Substitutions at the interface between a nanobody and YojE

The starting design is a 115-residue nanobody that sits against a mostly helical surface of its target, YojE from Bacillaceae. All structures and binding effects described here are computed, not measured.

Target sequence: MDGKDLLHAYRQLWVNRSLTVEKNEIETLFIAIEKDLKDEMTHPRLRKSFNEKFHLAIKRIVSSLLSDNQKVKLIDCHIVVLEKLKKNNEGER

Starting nanobody sequence: QLQLVESGGGLVQAGGSMRLSCAASRNVRRFFVGWHRQAPGKQRELVAKIIISITEYADSVKGRFTISRDNTKNTVYLQMNSLKVEDTAVYYCAAYDYAIDKEYWGQGTQVTVSS

Predicted structure:
């Protein structure tokens, strides 16, 4: 699957969210997932945990009209990002 | 630690085909795995990369080269078709662990395309 096609599929999960354009579609996708799991669009005092945001993201993907193939690939990308965020947090502890 | 071993290089006639293999010492499903090449006197360039099953290609090889993965063998392949003399280079396998921002490189394999 081309990175452009998967980024387009990810954008369909959102009604009114614009994405910051990066150098290429795969980087744009991974940065967007990272910002979502960090809850960067929420006031810092009210932010949800990485695991809560991951749970919500998976529910959004599974409930969507995307193809099963698109759903599996997006879930896999979210796992990669979550693993990064947990490893970075361990370094801060 | 991750070790990468390239194989499959050699001499091939223009218009021919060749498959390179990159054997990883452990699972790299969630790594960015790429093939890079460096021709004499030129800068190393990315040829193709794969993460999970998402692929990207350099414009110079689109339609001719295919990157793929066999998860059961921890191996990434580069199928090269319609080879040209300008494809002559040392081909390197590289893996990037996105979670810890760490890069690993193989030793390279020579590909020579003769006219």
């Amino acid at each position: 699957m081309d990175g452009k096609d998967l980024l387009h599929a990810y954008r369909q999960l959102w009604v009114n969210r614009s994405l910051t354009v990066e150098k290429n579609e795969i980087e744009t996708l991974f940065i967007a997932i990272e910002k979502d799991l960090k809850d960067e669009m929420t006031h810092p005092r009210l932010r949800k945990s990485f695991n809560e945001k991951f749970h919500l993201a998976i529910k959004r993907i599974v409930s969507s009209l995307l193809s099963d193939n698109q759903k599996v690939k997006l879930i896999d990308c979210h796992i990669v990002v979550l693993e990064k965020l947990k490893k970075n947090n361990e370094g801060e502890r | 630690q991750l070790q990468l071993v390239e194989s499959g290089g050699g001499l091939v006639q223009a218009g021919g085909s060749m498959r390179l293999s990159c054997a990883a010492s452990r699972n790299v499903r969630r790594f960015f795995v790429g093939w890079h090449r460096q021709a004499p006197g030129k800068q190393r360039e990315l040829v193709a990369k794969i993460i999970i099953s998402i692929t990207e290609y350099a414009d110079s090889v689109k339609g001719r080269f295919t990157i793929s993965r066999d998860n059961t063998k921890n191996t990434v392949y580069l199928q090269m078709n319609s080879l040209k003399v300008e494809d002559t280079a040392v081909y390197y396998c590289a893996a990037y662990d996105y979670a810890i921002d760490k890069e690993y490189w193989g030793q390279g394999t020579q590909v020579t395309v003769s006219s």

Residues are numbered sequentially along each chain, not by an antibody scheme. In the nanobody's CDR1 loop, R30 pairs with target D76 and E83, and F32 rests on target I26 and F30. CDR2 hydrogen-bonds to the backbone of target M1 and sets I51, I52 and I54 against a largely nonpolar patch. In CDR3, Y98 lies against target F30, V81 and K84 and hydrogen-bonds to E34. Every substitution below is made in the nanobody, on the best design so far.

The first design carries R30->K, replacing an arginine that forms salt bridges with target D76 and E83 and touches V80. It is predicted to leave the stability of the complex about unchanged and is not kept. Lysine retains the E83 bridge and the V80 contact but loses D76, which suggests that the D76 bridge is dispensable.

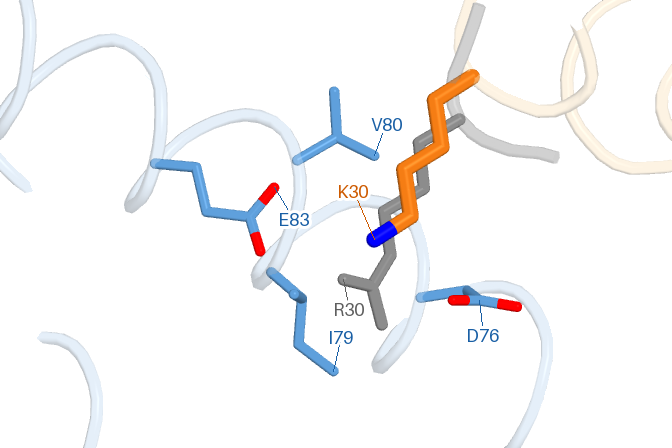
R30->K near target D76, I79, V80 and E83, with the old side chain in gray, the new one in orange and target residues in blue. Dashes in these pictures mark polar contacts in a single prediction; a bond that most other predictions lack is treated as absent in the text.

In I54->N + A99->E, the original isoleucine touches target L6 and I26, and the alanine touches K84 and K87. This design is expected to be a weaker binder than the start and is dropped. No reliable bound arrangement emerges. A polar amide may suit the nonpolar L6 and I26 poorly, but the effects of the two substitutions cannot be separated.

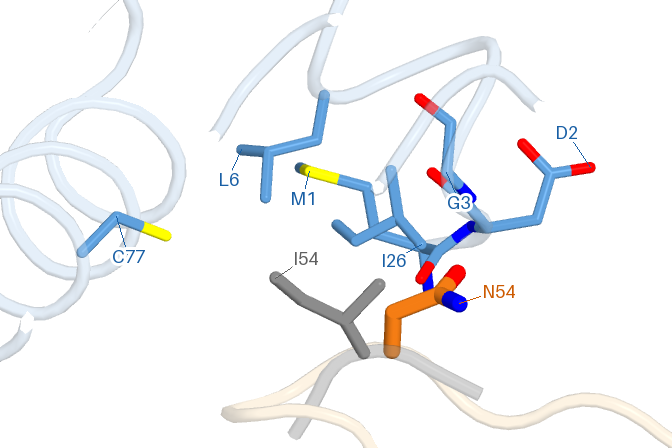
I54->N beside target M1, L6, I26 and C77.

I51->W changes a CDR2 residue that leans on the ring of target F30. The substitution is predicted to destabilize the complex, so the starting design stays. The nanobody cannot be placed with confidence; one possible reason is that the bulky indole does not fit the space beside F30.

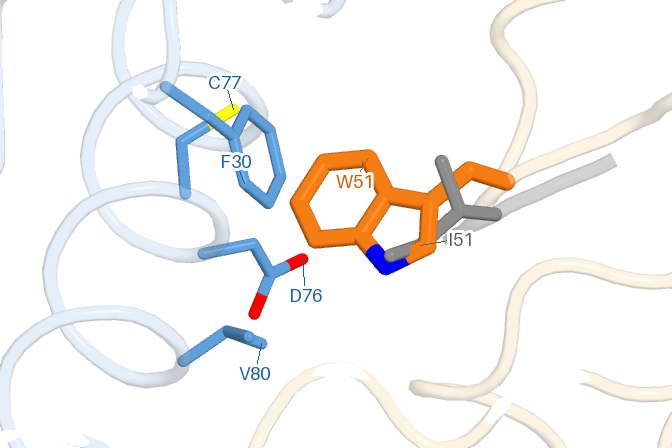
I51->W with target F30, D76, C77 and V80.

R30->H returns to the arginine that bridges target D76 and E83. Predicted binding is about the same as for the start, and arginine stays. Histidine touches E83 without forming either salt bridge, while nanobody K49 gains a hydrogen bond to target N24. A full positive charge thus seems unnecessary at position 30.

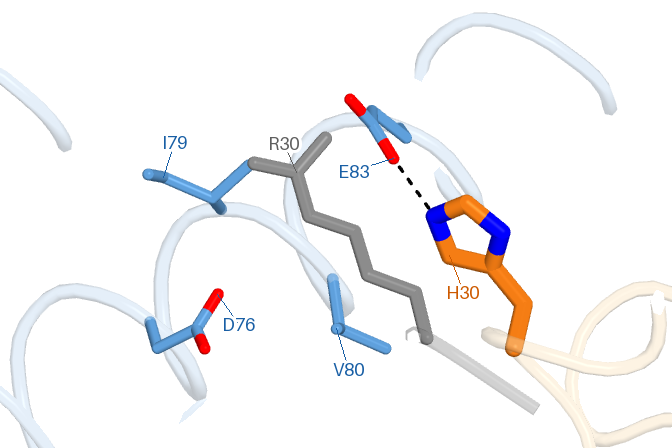
R30->H with target D76, I79, V80 and E83.

A99->L enlarges the CDR3 alanine next to target K84 and K87. The design is expected to be neither a stronger nor a weaker binder, and it is set aside. Leucine lies against target E83 and K84, and nanobody E56 gains contact with target E25, including a hydrogen bond to its backbone. The charged surface around position 99 may offer little reward for extra nonpolar bulk.

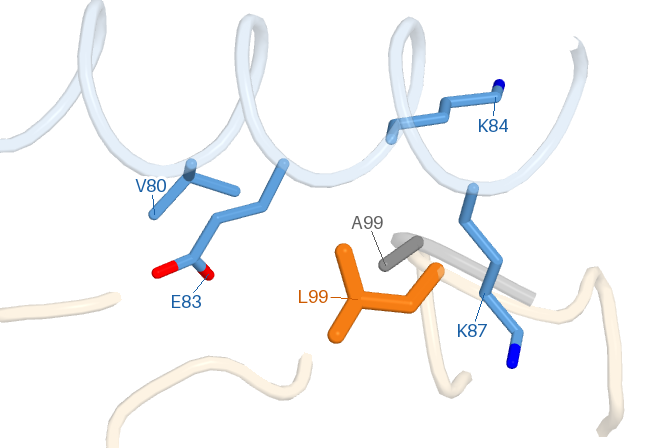
A99->L alongside target V80, E83, K84 and K87.

S53->D replaces a CDR2 serine that hydrogen-bonds to target K73 and, backbone to backbone, to M1. It is predicted to stabilize the complex, and this design becomes the best so far. Aspartate keeps the M1 bond and rests against K73. A negative charge near that lysine is a plausible source of the gain, although no salt bridge is modelled. Elsewhere, nanobody K49 and E56 gain hydrogen bonds to target N24 and the E25 backbone, respectively, and nanobody R30 loses its bridge to target E83.

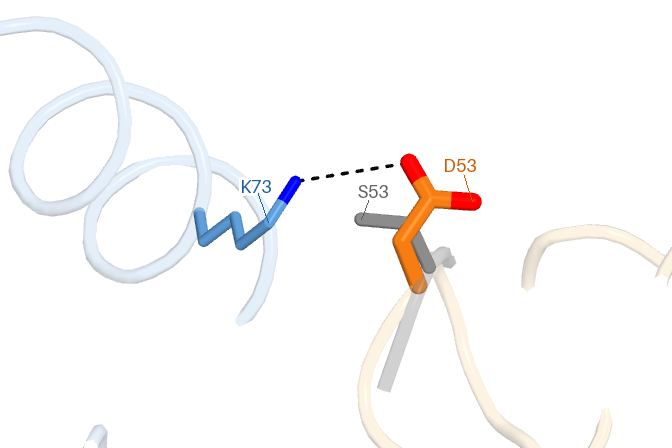
S53->D next to target K73.

With D53 in place, E56->W alters a CDR2 glutamate that touches target N24 and I26, hydrogen-bonds to the backbone of E25 and I26, and sits near the negative charge of E25. No clear change in stability is predicted, and glutamate is retained. Tryptophan still contacts N24 and I26, and nanobody K49 gains a salt bridge to target E27. Relief of the charge repulsion may roughly offset the lost hydrogen bonds.

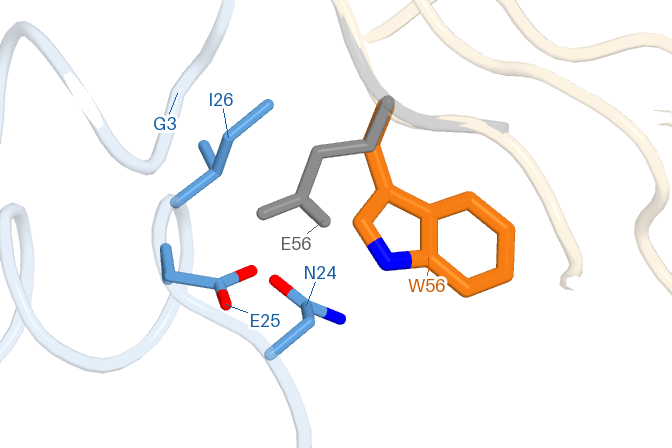
E56->W with target G3, N24, E25 and I26.

I51->T puts a smaller, more polar residue in place of the isoleucine on target F30. The result is expected to be a much weaker binder than the best design so far and is discarded. Its position on the target is uncertain. Reduced nonpolar contact with F30 may be costly in this particular sequence, but there are no dependable contacts to confirm that.

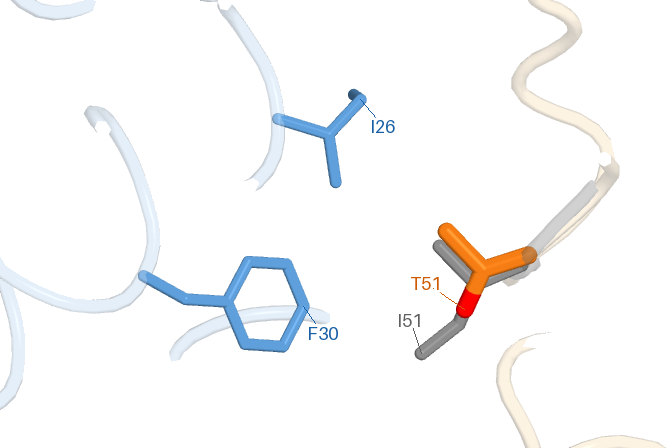
I51->T near target I26 and F30.

E56->D shortens the glutamate that reaches target N24, I26 and the backbone around E25. The complex is predicted to be about as stable as before, so the substitution is not adopted. Aspartate only grazes N24 and I26, and both the hydrogen bonds and the close approach to the E25 charge disappear. Again, the favorable and unfavorable interactions of glutamate appear to cancel.

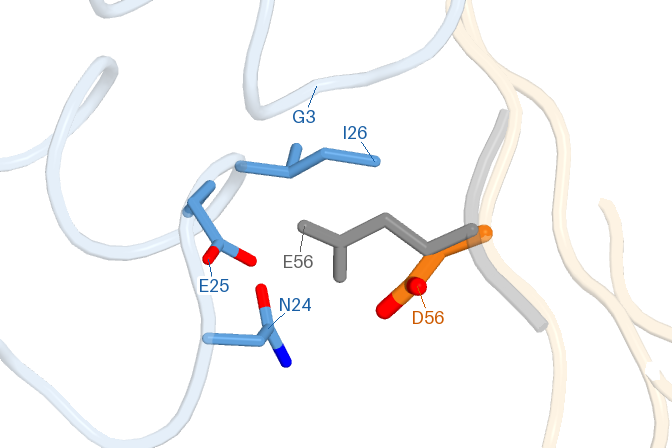
E56->D with target G3, N24, E25 and I26.

I51->W + T55->K + E56->N changes the isoleucine on target F30, a threonine whose backbone bonds to those of target M1 and G3, and the glutamate beside target N24 to I26. The combination is predicted to destabilize the complex greatly and is rejected. It yields no trustworthy binding geometry. Because I51->W is unfavorable alone in the starting design, it probably contributes, though the share of the other substitutions is unknown.

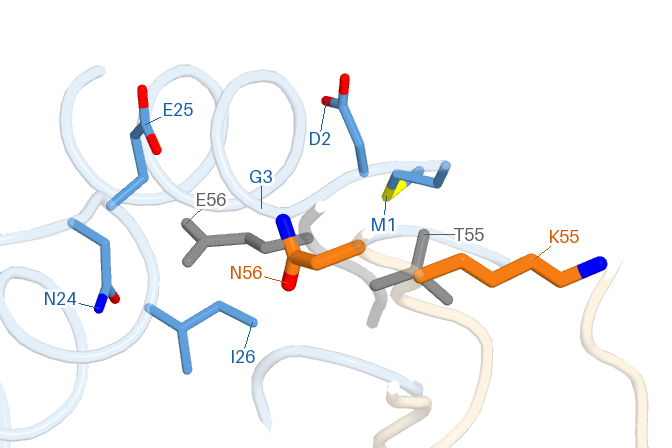
E56->N and T55->K with target M1 to G3 and N24 to I26.

The next design is R30->H + Y98->M + A99->Q. In the best design so far, the arginine bridges target D76 and touches I79 and V80; the tyrosine contacts F30, V80, V81 and K84 and hydrogen-bonds to E34; and the alanine touches K84. The design is expected to bind about equally well and is not carried forward. Histidine hydrogen-bonds to D76 and touches V80, methionine covers F30, V80 and K84, and glutamine stays on K84. Nanobody R29 also comes near the like charge of target K73. Methionine may preserve enough nonpolar contact to stand in for tyrosine, or gains and losses may mask each other.

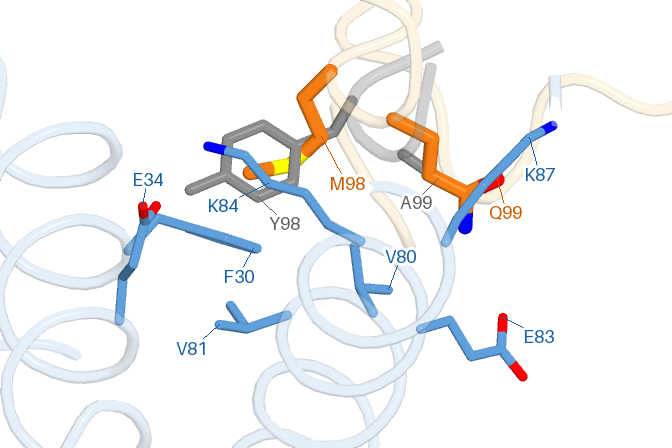
Y98->M and A99->Q among target F30, E34, V80, V81 and K84.

I52->L + A99->L alters the CDR2 isoleucine against target D76 and C77 and the alanine against K84. This design is expected to be a stronger binder, and both leucines join D53 in the best design so far. L52 reaches target V80 as well as D76 and C77, while L99 adds contact with target E83. Nanobody R30 moves its salt bridge from target D76 to E83, and nanobody K49 rests on target N24 and bridges E27. Since A99->L alone makes little difference in the starting design, a better fit at position 52 is plausible, but I52->L is not tested by itself.

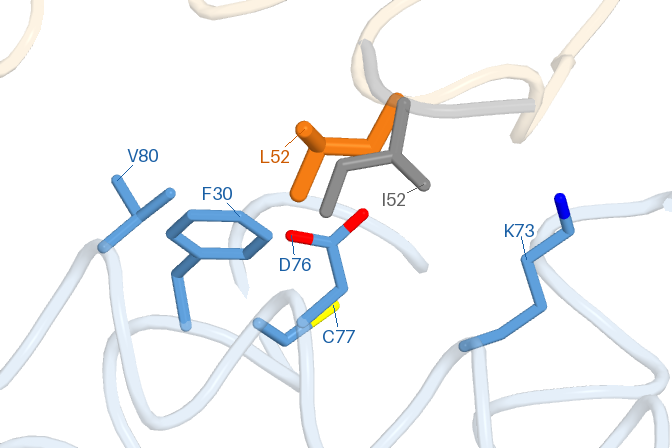
I52->L with target F30, K73, D76, C77 and V80.

I54->V trims the isoleucine that lies against target L6 and I26. It is predicted to destabilize the complex, and isoleucine stays. Valine touches the same residues, while nanobody R30 regains its bridge to target D76 and nanobody K49 no longer rests on target N24. With one carbon fewer, valine probably fills this nonpolar site less completely.

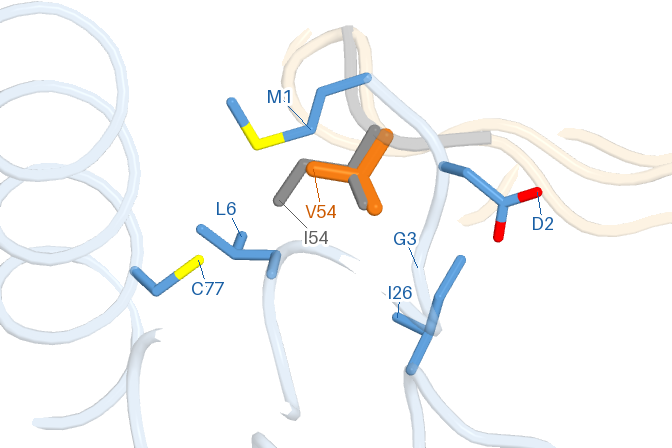
I54->V beside target M1, L6, I26 and C77.

Y96->F removes the hydroxyl from a CDR3 tyrosine that only brushes target K84. Predicted stability is essentially unchanged, and tyrosine is kept. Phenylalanine makes no persistent contact with the target, consistent with a position at the margin of the interface.

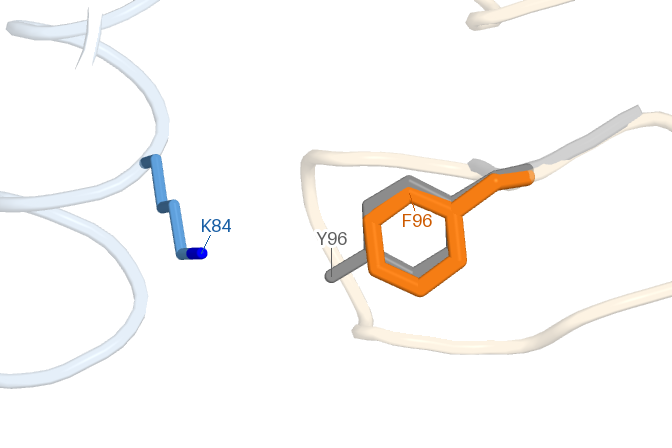
Y96->F near target K84.

R29->Y + I51->T + E56->W replaces a CDR1 arginine that now bridges target D76, the isoleucine on target F30, and the glutamate along target N24, E25 and I26. Together they are predicted to stabilize the complex, and all three enter the best design so far. Tyrosine hydrogen-bonds to target K73 and D76, threonine keeps contact with F30, and tryptophan lies on N24 and I26 without repelling E25. Nanobody L52 gains a backbone hydrogen bond to target K73, while nanobody K49 loses its close fit against target N24. In an earlier background, I51->T alone is strongly unfavorable and E56->W alone is neutral, so their effects appear to depend on the surrounding sequence. The new bonds to K73 may help, but no single substitution can be credited.

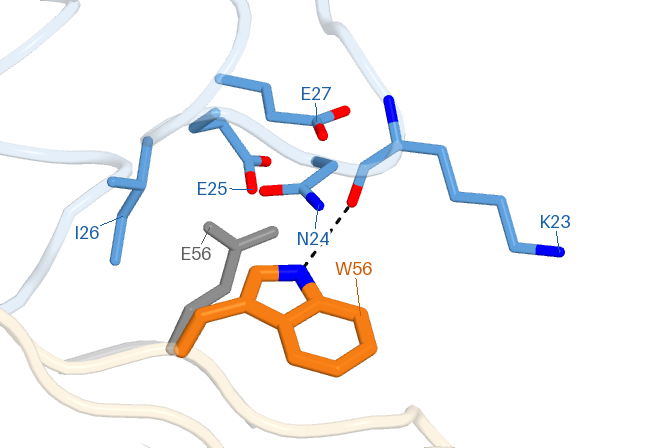
E56->W with target K23, N24, E25, I26 and E27.

K102->R exchanges one positive side chain for another at a CDR3 position that has no consistent contact with the target. Binding is expected to remain much the same, and lysine stays. Arginine does not settle against the target either, which probably explains the lack of effect.

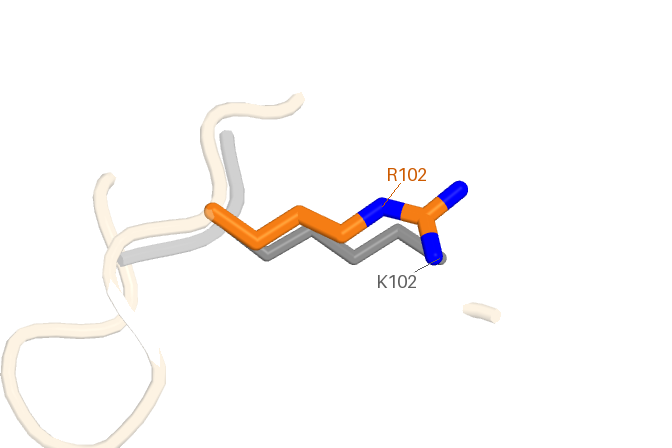
K102->R, with no target residue close enough to be drawn.

In F31->M + W56->D + L99->V, the CDR1 phenylalanine has no lasting target contact, the tryptophan covers target N24 and I26, and the leucine touches E83 and K84. A far weaker binder is expected, and none of the substitutions is kept. Methionine also stays clear of the target, aspartate touches I26 but puts negative charge near E25, and valine contacts E83 and K87. Nanobody I54 gains contact with target D2, but nanobody R30, T51 and D53 lose their respective links to target E83, F30 and M1. Repulsion may contribute, although the earlier E56->D is neutral relative to glutamate. The scattered losses could also reflect altered loop shapes.

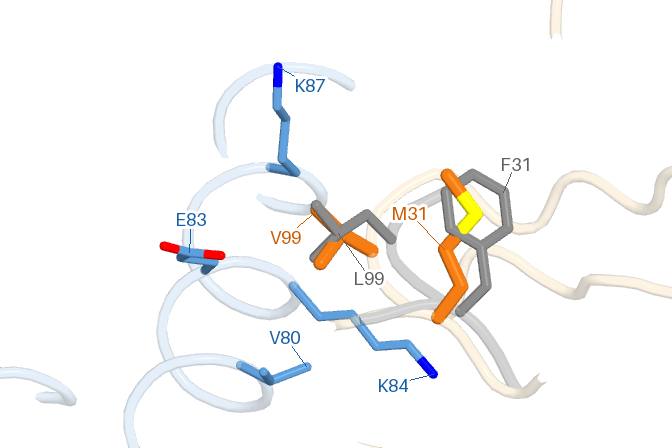
L99->V and F31->M, shown with target V80, E83, K84 and K87.

L52->H + I54->Y + W56->T changes three CDR2 residues. The leucine touches target D76, C77 and V80 and makes a backbone hydrogen bond to K73, the isoleucine lies against L6 and I26, and the tryptophan covers N24 and I26. The combination is predicted to destabilize the complex severely and is dropped. No dependable model of the bound nanobody results. Rigid, partly polar rings may fit poorly where leucine and isoleucine sit, but their effects cannot be told apart from the loss of tryptophan.

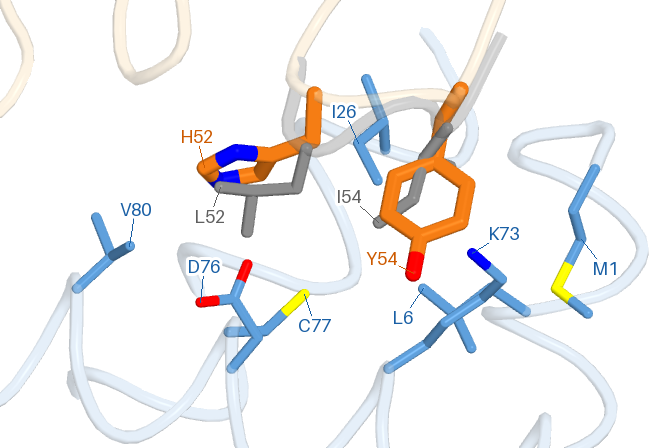
I54->Y and L52->H among target L6, I26, K73, D76, C77 and V80.

The best design overall carries R29->Y + I51->T + I52->L + S53->D + E56->W + A99->L. It is expected to be a much stronger binder than the starting design, and its interface is modelled with confidence.

Final nanobody sequence: QLQLVESGGGLVQAGGSMRLSCAASRNVYRFFVGWHRQAPGKQRELVAKITLDITWYADSVKGRFTISRDNTKNTVYLQMNSLKVEDTAVYYCAAYDYLIDKEYWGQGTQVTVSS

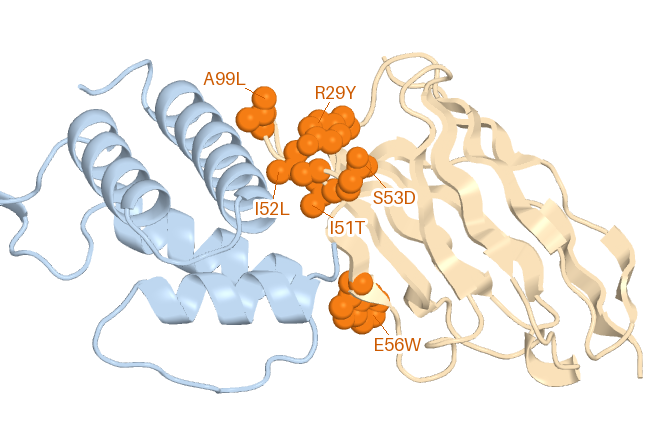
The whole final complex, with the target in pale blue, the nanobody in pale orange and the side chains that differ from the start as orange spheres.

Against YojE, the predictions favor a binder whose CDR2 combines backbone bonds to target M1 and G3 with a close fit to the nonpolar patch. They favor isoleucine at position 54 against target L6 and I26, and aspartate at 53 beside target K73. Leucine at 52 against target C77 and V80, a hydrogen-bonding tyrosine at 29 and an uncharged tryptophan at 56 are favored as parts of combinations. Nanobody F32 and Y98 add aromatic contact around target F30, while positions 30, 96, 99 and 102 each tolerate at least one replacement. The predictions argue against shrinking I54 or placing tryptophan at 51 and, less certainly, against polar or aromatic residues at 52 and 54. Threonine at 51 is acceptable only in the later sequence that includes Y29 and W56, so it should not be assumed to suit another design.